The surface covered by the binder was a largely nonpolar patch, with aromatic side chains at one end and acidic residues along one edge. It belonged to a DUF3055 domain-containing protein from Bacillus, and the binder was a minibinder of 81 residues. All structures here were modelled, and the reported effects on binding, however plausible, are predictions rather than measurements.

Target sequence: MFDYLYQTTEDTKVHHVGFVTNDFRYDLALIYTNQFFGKTMILCIQSGTSALFDHSDLDDIDMVQSVFKLRTPQEAAEIANFLRYQISNLPFENQY

Starting design: GIEEIEEGIEWVAKELLRIKKSGEYDSEEAEYIFSKIDSLIEEVERELKINRRNTEAVITLQAMLFRLYLLKNVLIEIVNQ

Structure prediction before any mutation:
């Protein structure tokens, strides 16, 4: 039996994307959860790491390179631009 | 620094577990824990910017941010019961 700090369920969208940059494959999951107060959880399969980013966090190319162990600053900039686009273009419906 | 943040997160987790097991807290206690969580989040964000080129530090701090937000949700659930 576990002592749970939390155990909760959320209905959310997960955007799975796989792509090739130069000579390397990346597989990402973007989890558009409400649990992180405006940040999106991004899981990178290749690095085995995740991060909580909002749009402005993705301006920090060094942080993106560091957390996902990306090979070059150019690769990190491309992935950060992609992620900024994905977060900005989330199919979130307007609230009434 | 990072060690002080870890100690703070551990304290919050222990306090929330105590409250969940006992079912007892007051509004001043809840307000204090909320304030502590938010302060720790701010400290993590500052450390992320300072250490943004240090992979091990960024991974640790991102994990801390994850933990703090989930602990904040725990407290929100508690006070909304």
């Amino acid at each position: 039996m576990f002592d749970y700090l939390y155990q909760t369920t959320e209905d959310t969208k997960v955007h799975h994307v796989g792509f090739v940059t130069n000579d390397f494959r990346y597989d990402l999951a973007l989890i558009y959860t409400n649990q992180f107060f405006g940040k999106t959880m991004i899981l990178c399969i290749q690095s085995g790491t995740s991060a909580l980013f909002d749009h402005s966090d993705l301006d920090d190319i060094d942080m993106v390179q560091s957390v996902f162990k990306l090979r070059t600053p150019q690769e990190a900039a491309e992935i950060a631009n992609f992620l900024r686009y994905q977060i900005s273009n989330l199919p979130f419906e307007n609230q009434y | 620094g990072i060690e002080e943040i870890e100690e703070g997160i551990e304290w919050v987790a222990k306090e929330l577990l105590r409250i969940k097991k006992s079912g007892e807290y007051d509004s001043e206690e809840a307000e204090y824990i909320f304030s502590k969580i938010d302060s720790l989040i701010e400290e993590v964000e500052r450390e992320l910017k300072i250490n943004r080129r240090n992979t091990e530090a960024v991974i640790t701090l991102q994990a801390m941010l994850f933990r703090l937000y989930l602990l904040k949700n725990v407290l929100i659930e508690i006070v909304n019961q």

In the starting model, helix 1 of the binder lay against a target loop. Its Ala13 touched the target's Leu5, the side chain of Lys20 hydrogen-bonded to the backbone of Tyr4 and Leu5, and Lys21 formed a salt bridge with Asp3. From helix 2, Leu48 rested on the target's Met63 and Glu45 paired with Lys39. The binder's loop before helix 3 faced the acidic edge: Arg52 formed salt bridges with Asp60 and Asp62, Arg53 formed one with Asp62, and the backbone of Arg52 hydrogen-bonded to Ser66.

Helix 3 supplied most of the remaining interface. The side chains of Thr55, Gln62 and Asn73 hydrogen-bonded to the target's backbone at Ser66, Leu52 and Gln35, respectively. Val58 and Ile59 met Val67, while Leu65, Phe66, Tyr69 and Leu70 spread over a region that included Tyr6, Phe36, Phe37, Lys39, Met41 and Leu52. Edits were then made to the best design so far, and a mutant replaced it only when predicted to bind better.

The mutant R53K+F66M was expected to be a stronger binder than the starting design, and it became the best design so far. In the loop, Lys53 kept contact with the target's Asp62 but lost the salt bridge made by Arg53. In helix 3, Phe66 had touched Phe36 and Met41; Met66 kept both and also reached Ser50, Ala51 and Leu52. That broader contact may have outweighed the lost salt bridge, although the two edits were not separated.

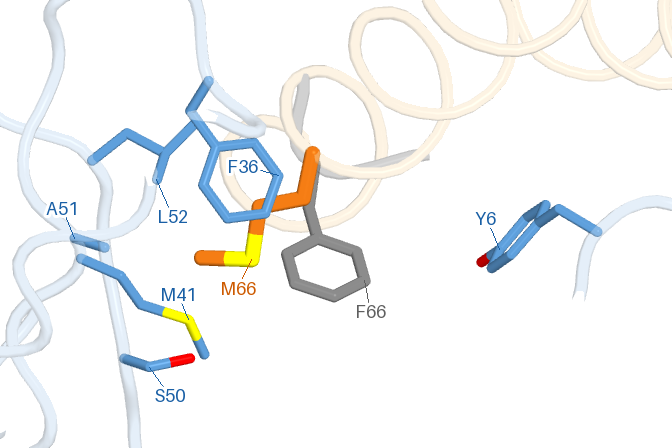
F66M beside the target's Phe36, Met41, Ser50, Ala51 and Leu52, with the old side chain in gray, the new one in orange and the target's residues in blue. Throughout, dashed lines are the polar contacts of just the one model drawn; the discussion ignores those that don't recur across predictions.

The mutant N54D was predicted to be tolerated, with no real change from the best design so far, which was kept. Residue 54 sat in the binder's loop and made only slight contact with the target's Ser66, as asparagine or as aspartate. A side chain so little involved probably had little influence, even with a new negative charge.

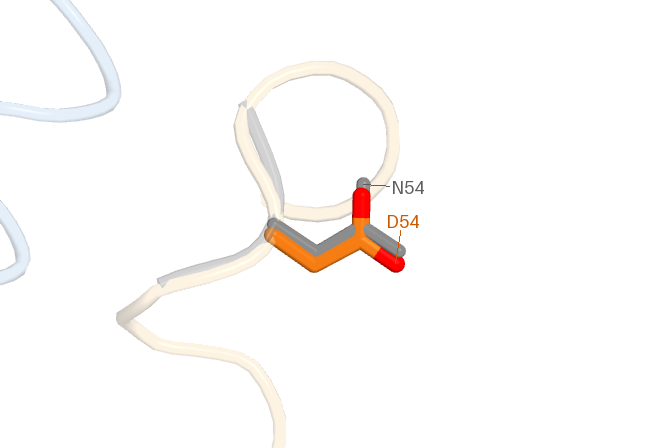
N54D in the binder's loop, with no target residue close enough to be drawn.

In the mutant L70Y+K72N, the modelled interaction got weaker, and the edits were not carried forward. Both positions lay in helix 3. Tyr70 kept Leu70's contacts with the target's Tyr6 and Phe36 and added Gln35, so its contacts showed no loss. Asn72 kept only a trace of Lys72's contact with Phe37. The shorter side chain at 72 may have contributed, but the share of each edit was unresolved.

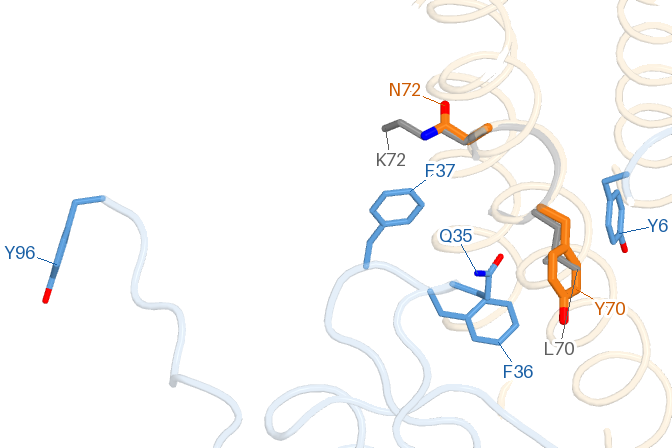
L70Y and K72N near the target's Tyr6, Gln35, Phe36 and Phe37.

The mutant E31D+K53R+T55S was predicted to bind about as well as the best design so far, which stayed in place. Residue 31, in helix 2, had no steady target contact before or after. Arg53 regained the salt bridge with the target's Asp62, and Ser55 kept the side-chain hydrogen bond to the backbone of Ser66 while losing contact with Lys69. The binder's Leu65 and Tyr69 also lost contact with Lys39. Positive charge at 53 and a hydroxyl at 55 were both preserved, which probably explains the small effect.

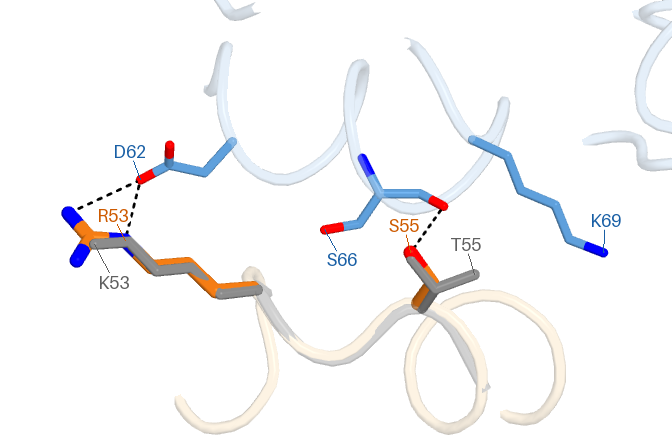
T55S and K53R near the target's Asp62, Ser66 and Lys69.

The mutant Y69E was predicted to destabilize the complex severely, and the best design so far was retained. In helix 3, Tyr69 had covered the target's Phe36, Phe37, Lys39 and Leu52, whereas Glu69 touched only Phe36. Contacts nearby were lost too: Leu65 with Lys39, and both Lys72 and Asn73 with Phe37. As the only edit, Y69E accounted for the whole predicted loss, probably because a smaller, charged side chain could not replace the aromatic ring on this nonpolar surface.

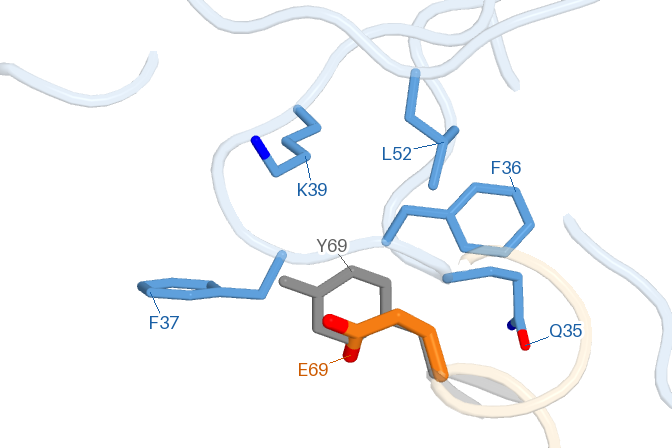
Y69E near the target's Gln35, Phe36, Phe37, Lys39 and Leu52.

The mutant Y69N+I76R was expected to be a far weaker binder than the best design so far, and it was dropped. Asn69 retained only the contact with the target's Phe36. Further along helix 3, Ile76 had touched Phe37, but Arg76 made no steady contact. Leu65 also lost Lys39, and Val74 lost Leu5. Loss of the ring at 69 was again a likely cause, this time without a charge at that position, though I76R may have added to the damage.

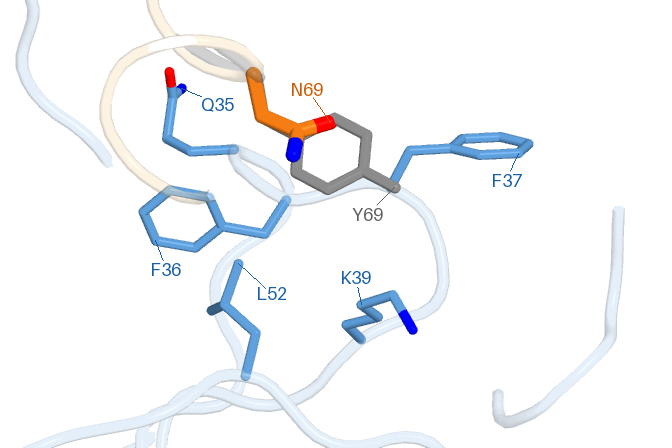
Y69N near the target's Phe36, Phe37, Lys39 and Leu52.

The mutant E45D+Y69D+L70Y was predicted to be highly damaging, and the best design so far was unchanged. Beforehand, Glu45 in helix 2 lay near the like-charged Asp57 of the target, Tyr69 covered the Phe36 and Phe37 region, and Leu70 touched Tyr6 and Phe36. The model did not settle on a reliable placement for the mutant, so its new contacts could not be read. Removing the aromatic ring at 69 probably contributed, but the three edits could not be separated.

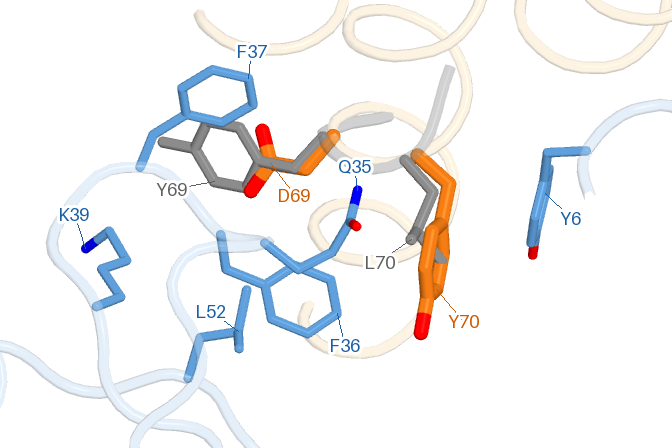
Y69D and L70Y near the target's Tyr6, Gln35, Phe36, Phe37 and Leu52.

With the mutant K53Y+K72Q, the modelled interaction became weaker, and the best design so far stood. In the loop, Lys53 had touched the target's Asp62; Tyr53 gave this up and made only slight contact with Ser66. In helix 3, Gln72 kept Lys72's contact with Phe37. Losing a positive charge beside an aspartate may have hurt, but the effect of K72Q was not isolated.

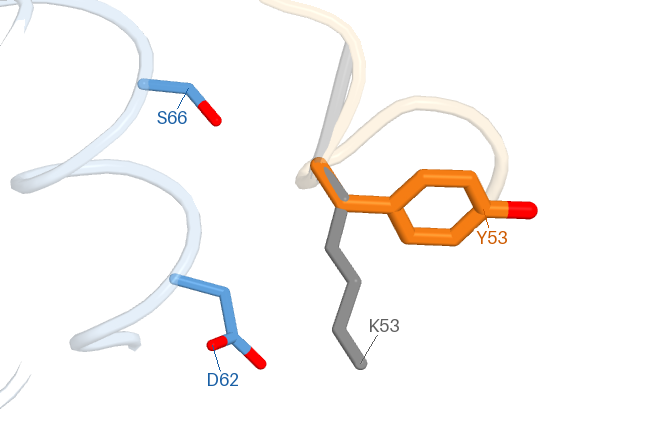
K53Y near the target's Asp62 and Ser66.

The mutant R18K+T55S was predicted to be neutral, leaving the best design so far in place. Residue 18, in helix 1, made no steady target contact as arginine or lysine. At the start of helix 3, Ser55 kept the hydrogen bond to the backbone of the target's Ser66 but no longer touched Lys69. Leu65 and Tyr69 again lost contact with Lys39. The retained hydroxyl at 55 probably mattered more than the lost methyl group.

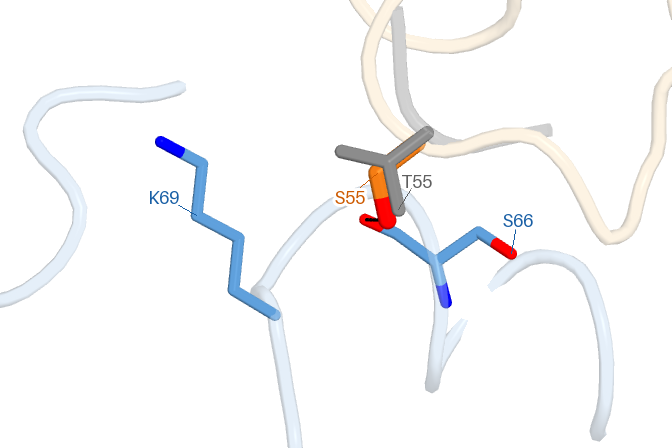
T55S near the target's Ser66 and Lys69.

The mutant R52K+M66I was predicted to destabilize the complex strongly, and neither edit was kept. Lys52 held the loop's contact with the target's Asp62, formed a salt bridge with it, touched Met63 and preserved the backbone hydrogen bond to Ser66. In helix 3, Ile66 kept Phe36, Ser50 and Leu52 but lost Met41 and Ala51. Thr55 also lost its hydrogen bond and contact with Ser66. The shorter reach of isoleucine may have been a cause, but R52K could not be excluded.

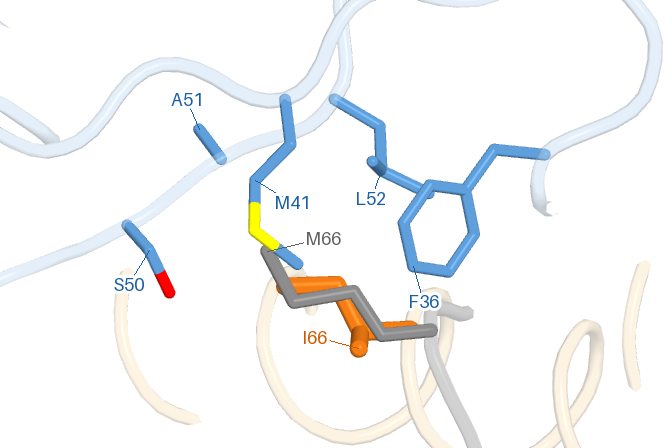
M66I near the target's Phe36, Met41, Ser50, Ala51 and Leu52.

The mutant L70V+L71I was expected to bind about as strongly as the best design so far, which it did not replace. In helix 3, Val70 preserved Leu70's contacts with the target's Tyr6 and Phe36, while Ile71 kept only a slight touch on Leu5. Both edits exchanged one nonpolar side chain for another, which probably explains the similar prediction.

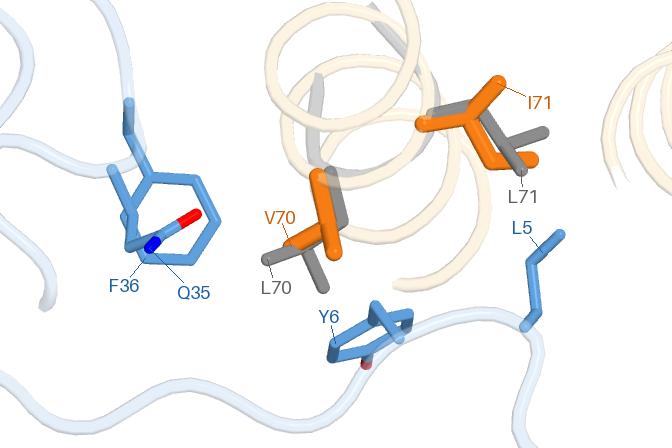
L70V and L71I near the target's Leu5, Tyr6, Gln35 and Phe36.

The mutant L70K was predicted to be advantageous, and it became the best design so far. In helix 3, Lys70 kept Leu70's contacts with the target's Tyr6 and Phe36 and added a hydrogen bond to Gln35. This was the only edit, so the predicted gain belonged to it. Lysine probably suited the position because its long nonpolar stem could keep the old contacts while its polar end met a polar residue.

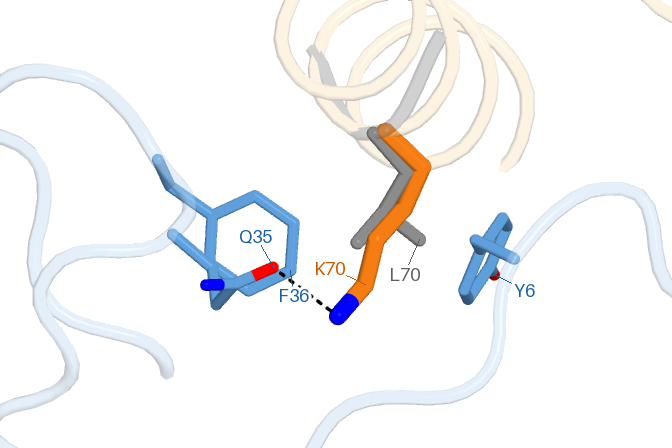
L70K near the target's Tyr6, Gln35 and Phe36.

The mutant K21R+R52I+L65Y was expected to be a much weaker binder than the new best design so far, and it was rejected. Arg21 in helix 1 kept the salt bridge with the target's Asp3. In the loop, Ile52 kept contact with Asp62 and Met63 and the backbone hydrogen bond to Ser66, but lost Arg52's salt bridge with Asp62 and its contact with Asp60. Tyr65 in helix 3 still touched Lys39 and Leu52. Replacing a positive side chain beside aspartates was a likely contributor, with the other edits unresolved.

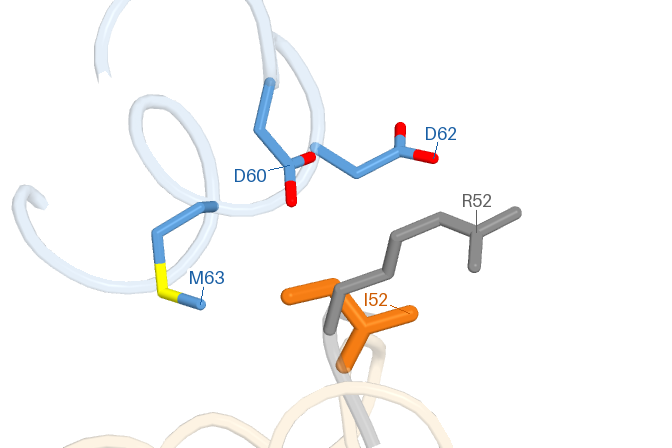
R52I near the target's Asp60, Asp62 and Met63.

The mutant M66I+K70L was predicted to be severely damaging, and the best design so far was kept. Leu70 returned to the earlier residue, keeping the target's Tyr6 and Phe36 but losing the hydrogen bond to Gln35. Ile66 again lost Met41 and Ala51, and Thr55 lost its hydrogen bond to the backbone of Ser66. K70L merely undid a gain that had not been rated as large, so the size of this loss suggested that M66I was also harmful.

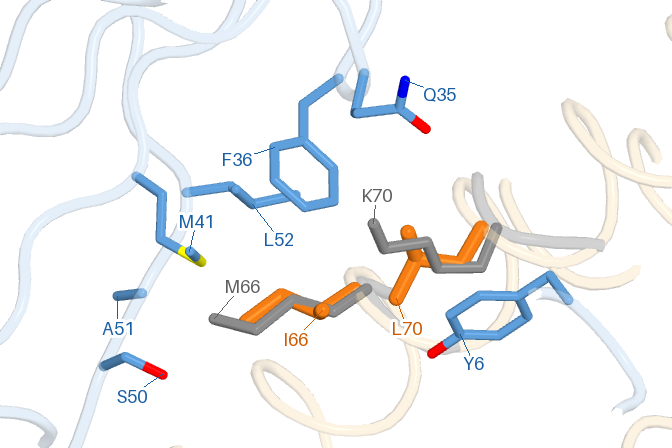
M66I and K70L near the target's Tyr6, Gln35, Phe36, Met41, Ala51 and Leu52.

The mutant E47D was predicted to be tolerated, with no meaningful change, and the best design so far remained. Residue 47, in helix 2, had no steady target contact with either side chain, and its negative charge was conserved. Leu17 lost contact with the target's Asp3, and Leu65 with Lys39, without an evident predicted cost.

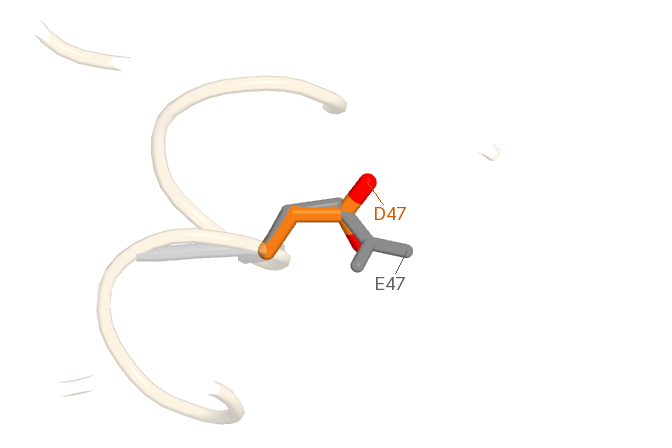
E47D in helix 2, with no target residue close enough to be drawn.

In the mutant K20T+R52Y, the modelled interaction got much weaker, and the best design so far was not replaced. Thr20 in helix 1 lost Lys20's hydrogen bond to the backbone of the target's Leu5. In the loop, Tyr52 kept contact with Asp62 and the backbone hydrogen bond to Ser66, but lost the salt bridge and contact with Asp60 and Met63. Lys53 also lost Asp62, and Thr55 lost Ser66. Removal of two positive side chains probably weakened the polar contacts, without showing which edit cost more.

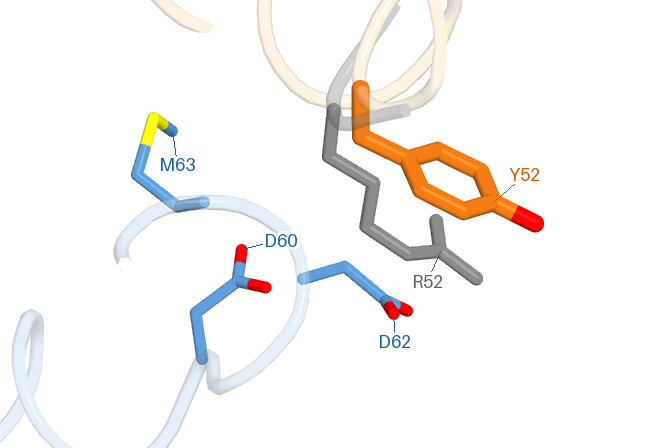
R52Y near the target's Asp60, Asp62 and Met63.

The mutant L68V was predicted to leave binding essentially unchanged, and the best design so far was retained. Residue 68 lay in helix 3 but had no steady target contact before or after. Only Leu17's contact with the target's Asp3 was lost. A modest change in nonpolar size away from the interface probably had little effect.

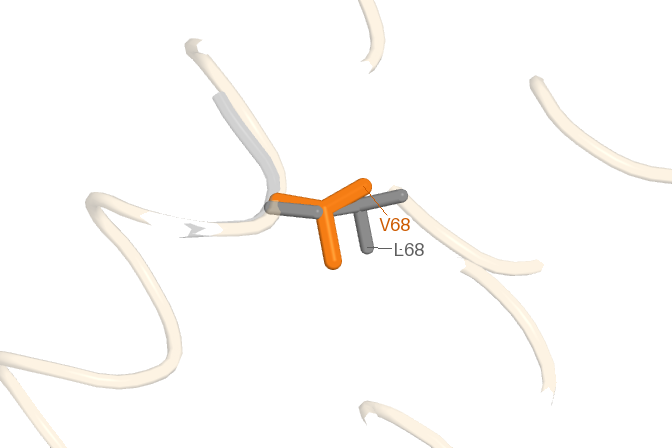
L68V in helix 3, with no target residue close enough to be drawn.

The mutant A13S+T55S+A63N was expected to be a stronger binder, and it replaced the best design so far. Residue 13 in helix 1 made slight contact with the target's Leu5 before and after, while residue 63 in helix 3 had no steady contact. Ser55 kept the hydrogen bond to the backbone of Ser66 but lost Lys69. Elsewhere, Leu17 gained Leu5 and Gln62 gained Val67, while Arg52 lost Met63 and Leu71 lost Leu5. These mixed changes did not show which edit helped.

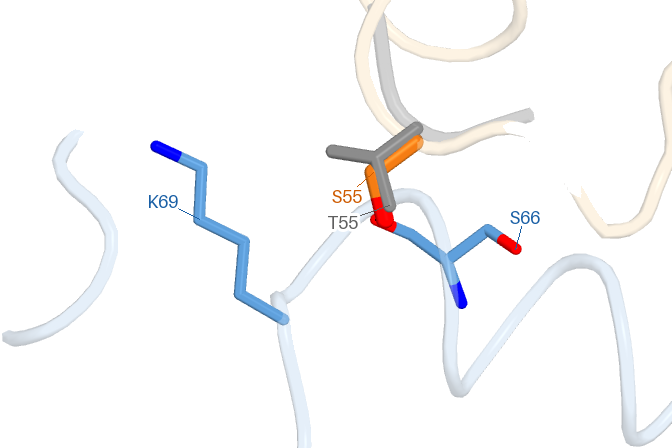
T55S near the target's Ser66 and Lys69.

This last mutant was the best design overall. It carried A13S+R53K+T55S+A63N+F66M+L70K relative to the start and was predicted to be a far stronger binder than that design.

Final design: GIEEIEEGIEWVSKELLRIKKSGEYDSEEAEYIFSKIDSLIEEVERELKINRKNSEAVITLQNMLMRLYKLKNVLIEIVNQ

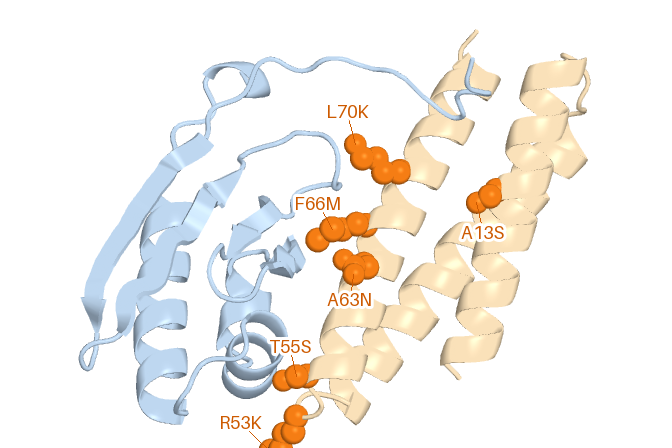
The whole final complex, with the target in pale blue, the binder in pale orange and the side chains that differ from the start as orange spheres.

Taken together, the predictions favored a binder whose third helix met the target's nonpolar patch with well-matched side chains. Position 69 called for a large aromatic residue: tyrosine served, whereas glutamate alone, and asparagine or aspartate in combinations, came with large predicted losses. At 66, methionine was the favored choice over isoleucine, although isoleucine was never tested alone against the best design of the moment. Position 70 favored lysine, which could touch Tyr6 and Phe36 and also bond to Gln35. Valine there was tolerated alongside L71I, while tyrosine appeared only in weaker combinations.

Along the acidic edge, the predictions favored arginine at 52 and a positive side chain at 53, facing Asp60 and Asp62. Every replacement at 52 accompanied a large loss, but always with other edits, so its own cost remained uncertain. Position 55 accepted threonine or serine, both able to bond to the backbone of Ser66. Lys20 and Lys21 supplied polar contacts to the Tyr4 and Leu5 backbone and to Asp3, though neither was tested alone. Gln62 and Asn73 bonded to the target's backbone throughout the accepted designs and were never edited, so keeping them was the cautious choice.

The clearest thing to avoid was a small polar or acidic residue at 69. Loss of positive charge at 52 or 53 and a shorter, branched side chain at 66 also looked unfavorable, with less certainty. Conservative changes at 47 and 68, away from steady contact, offered freedom but no predicted gain.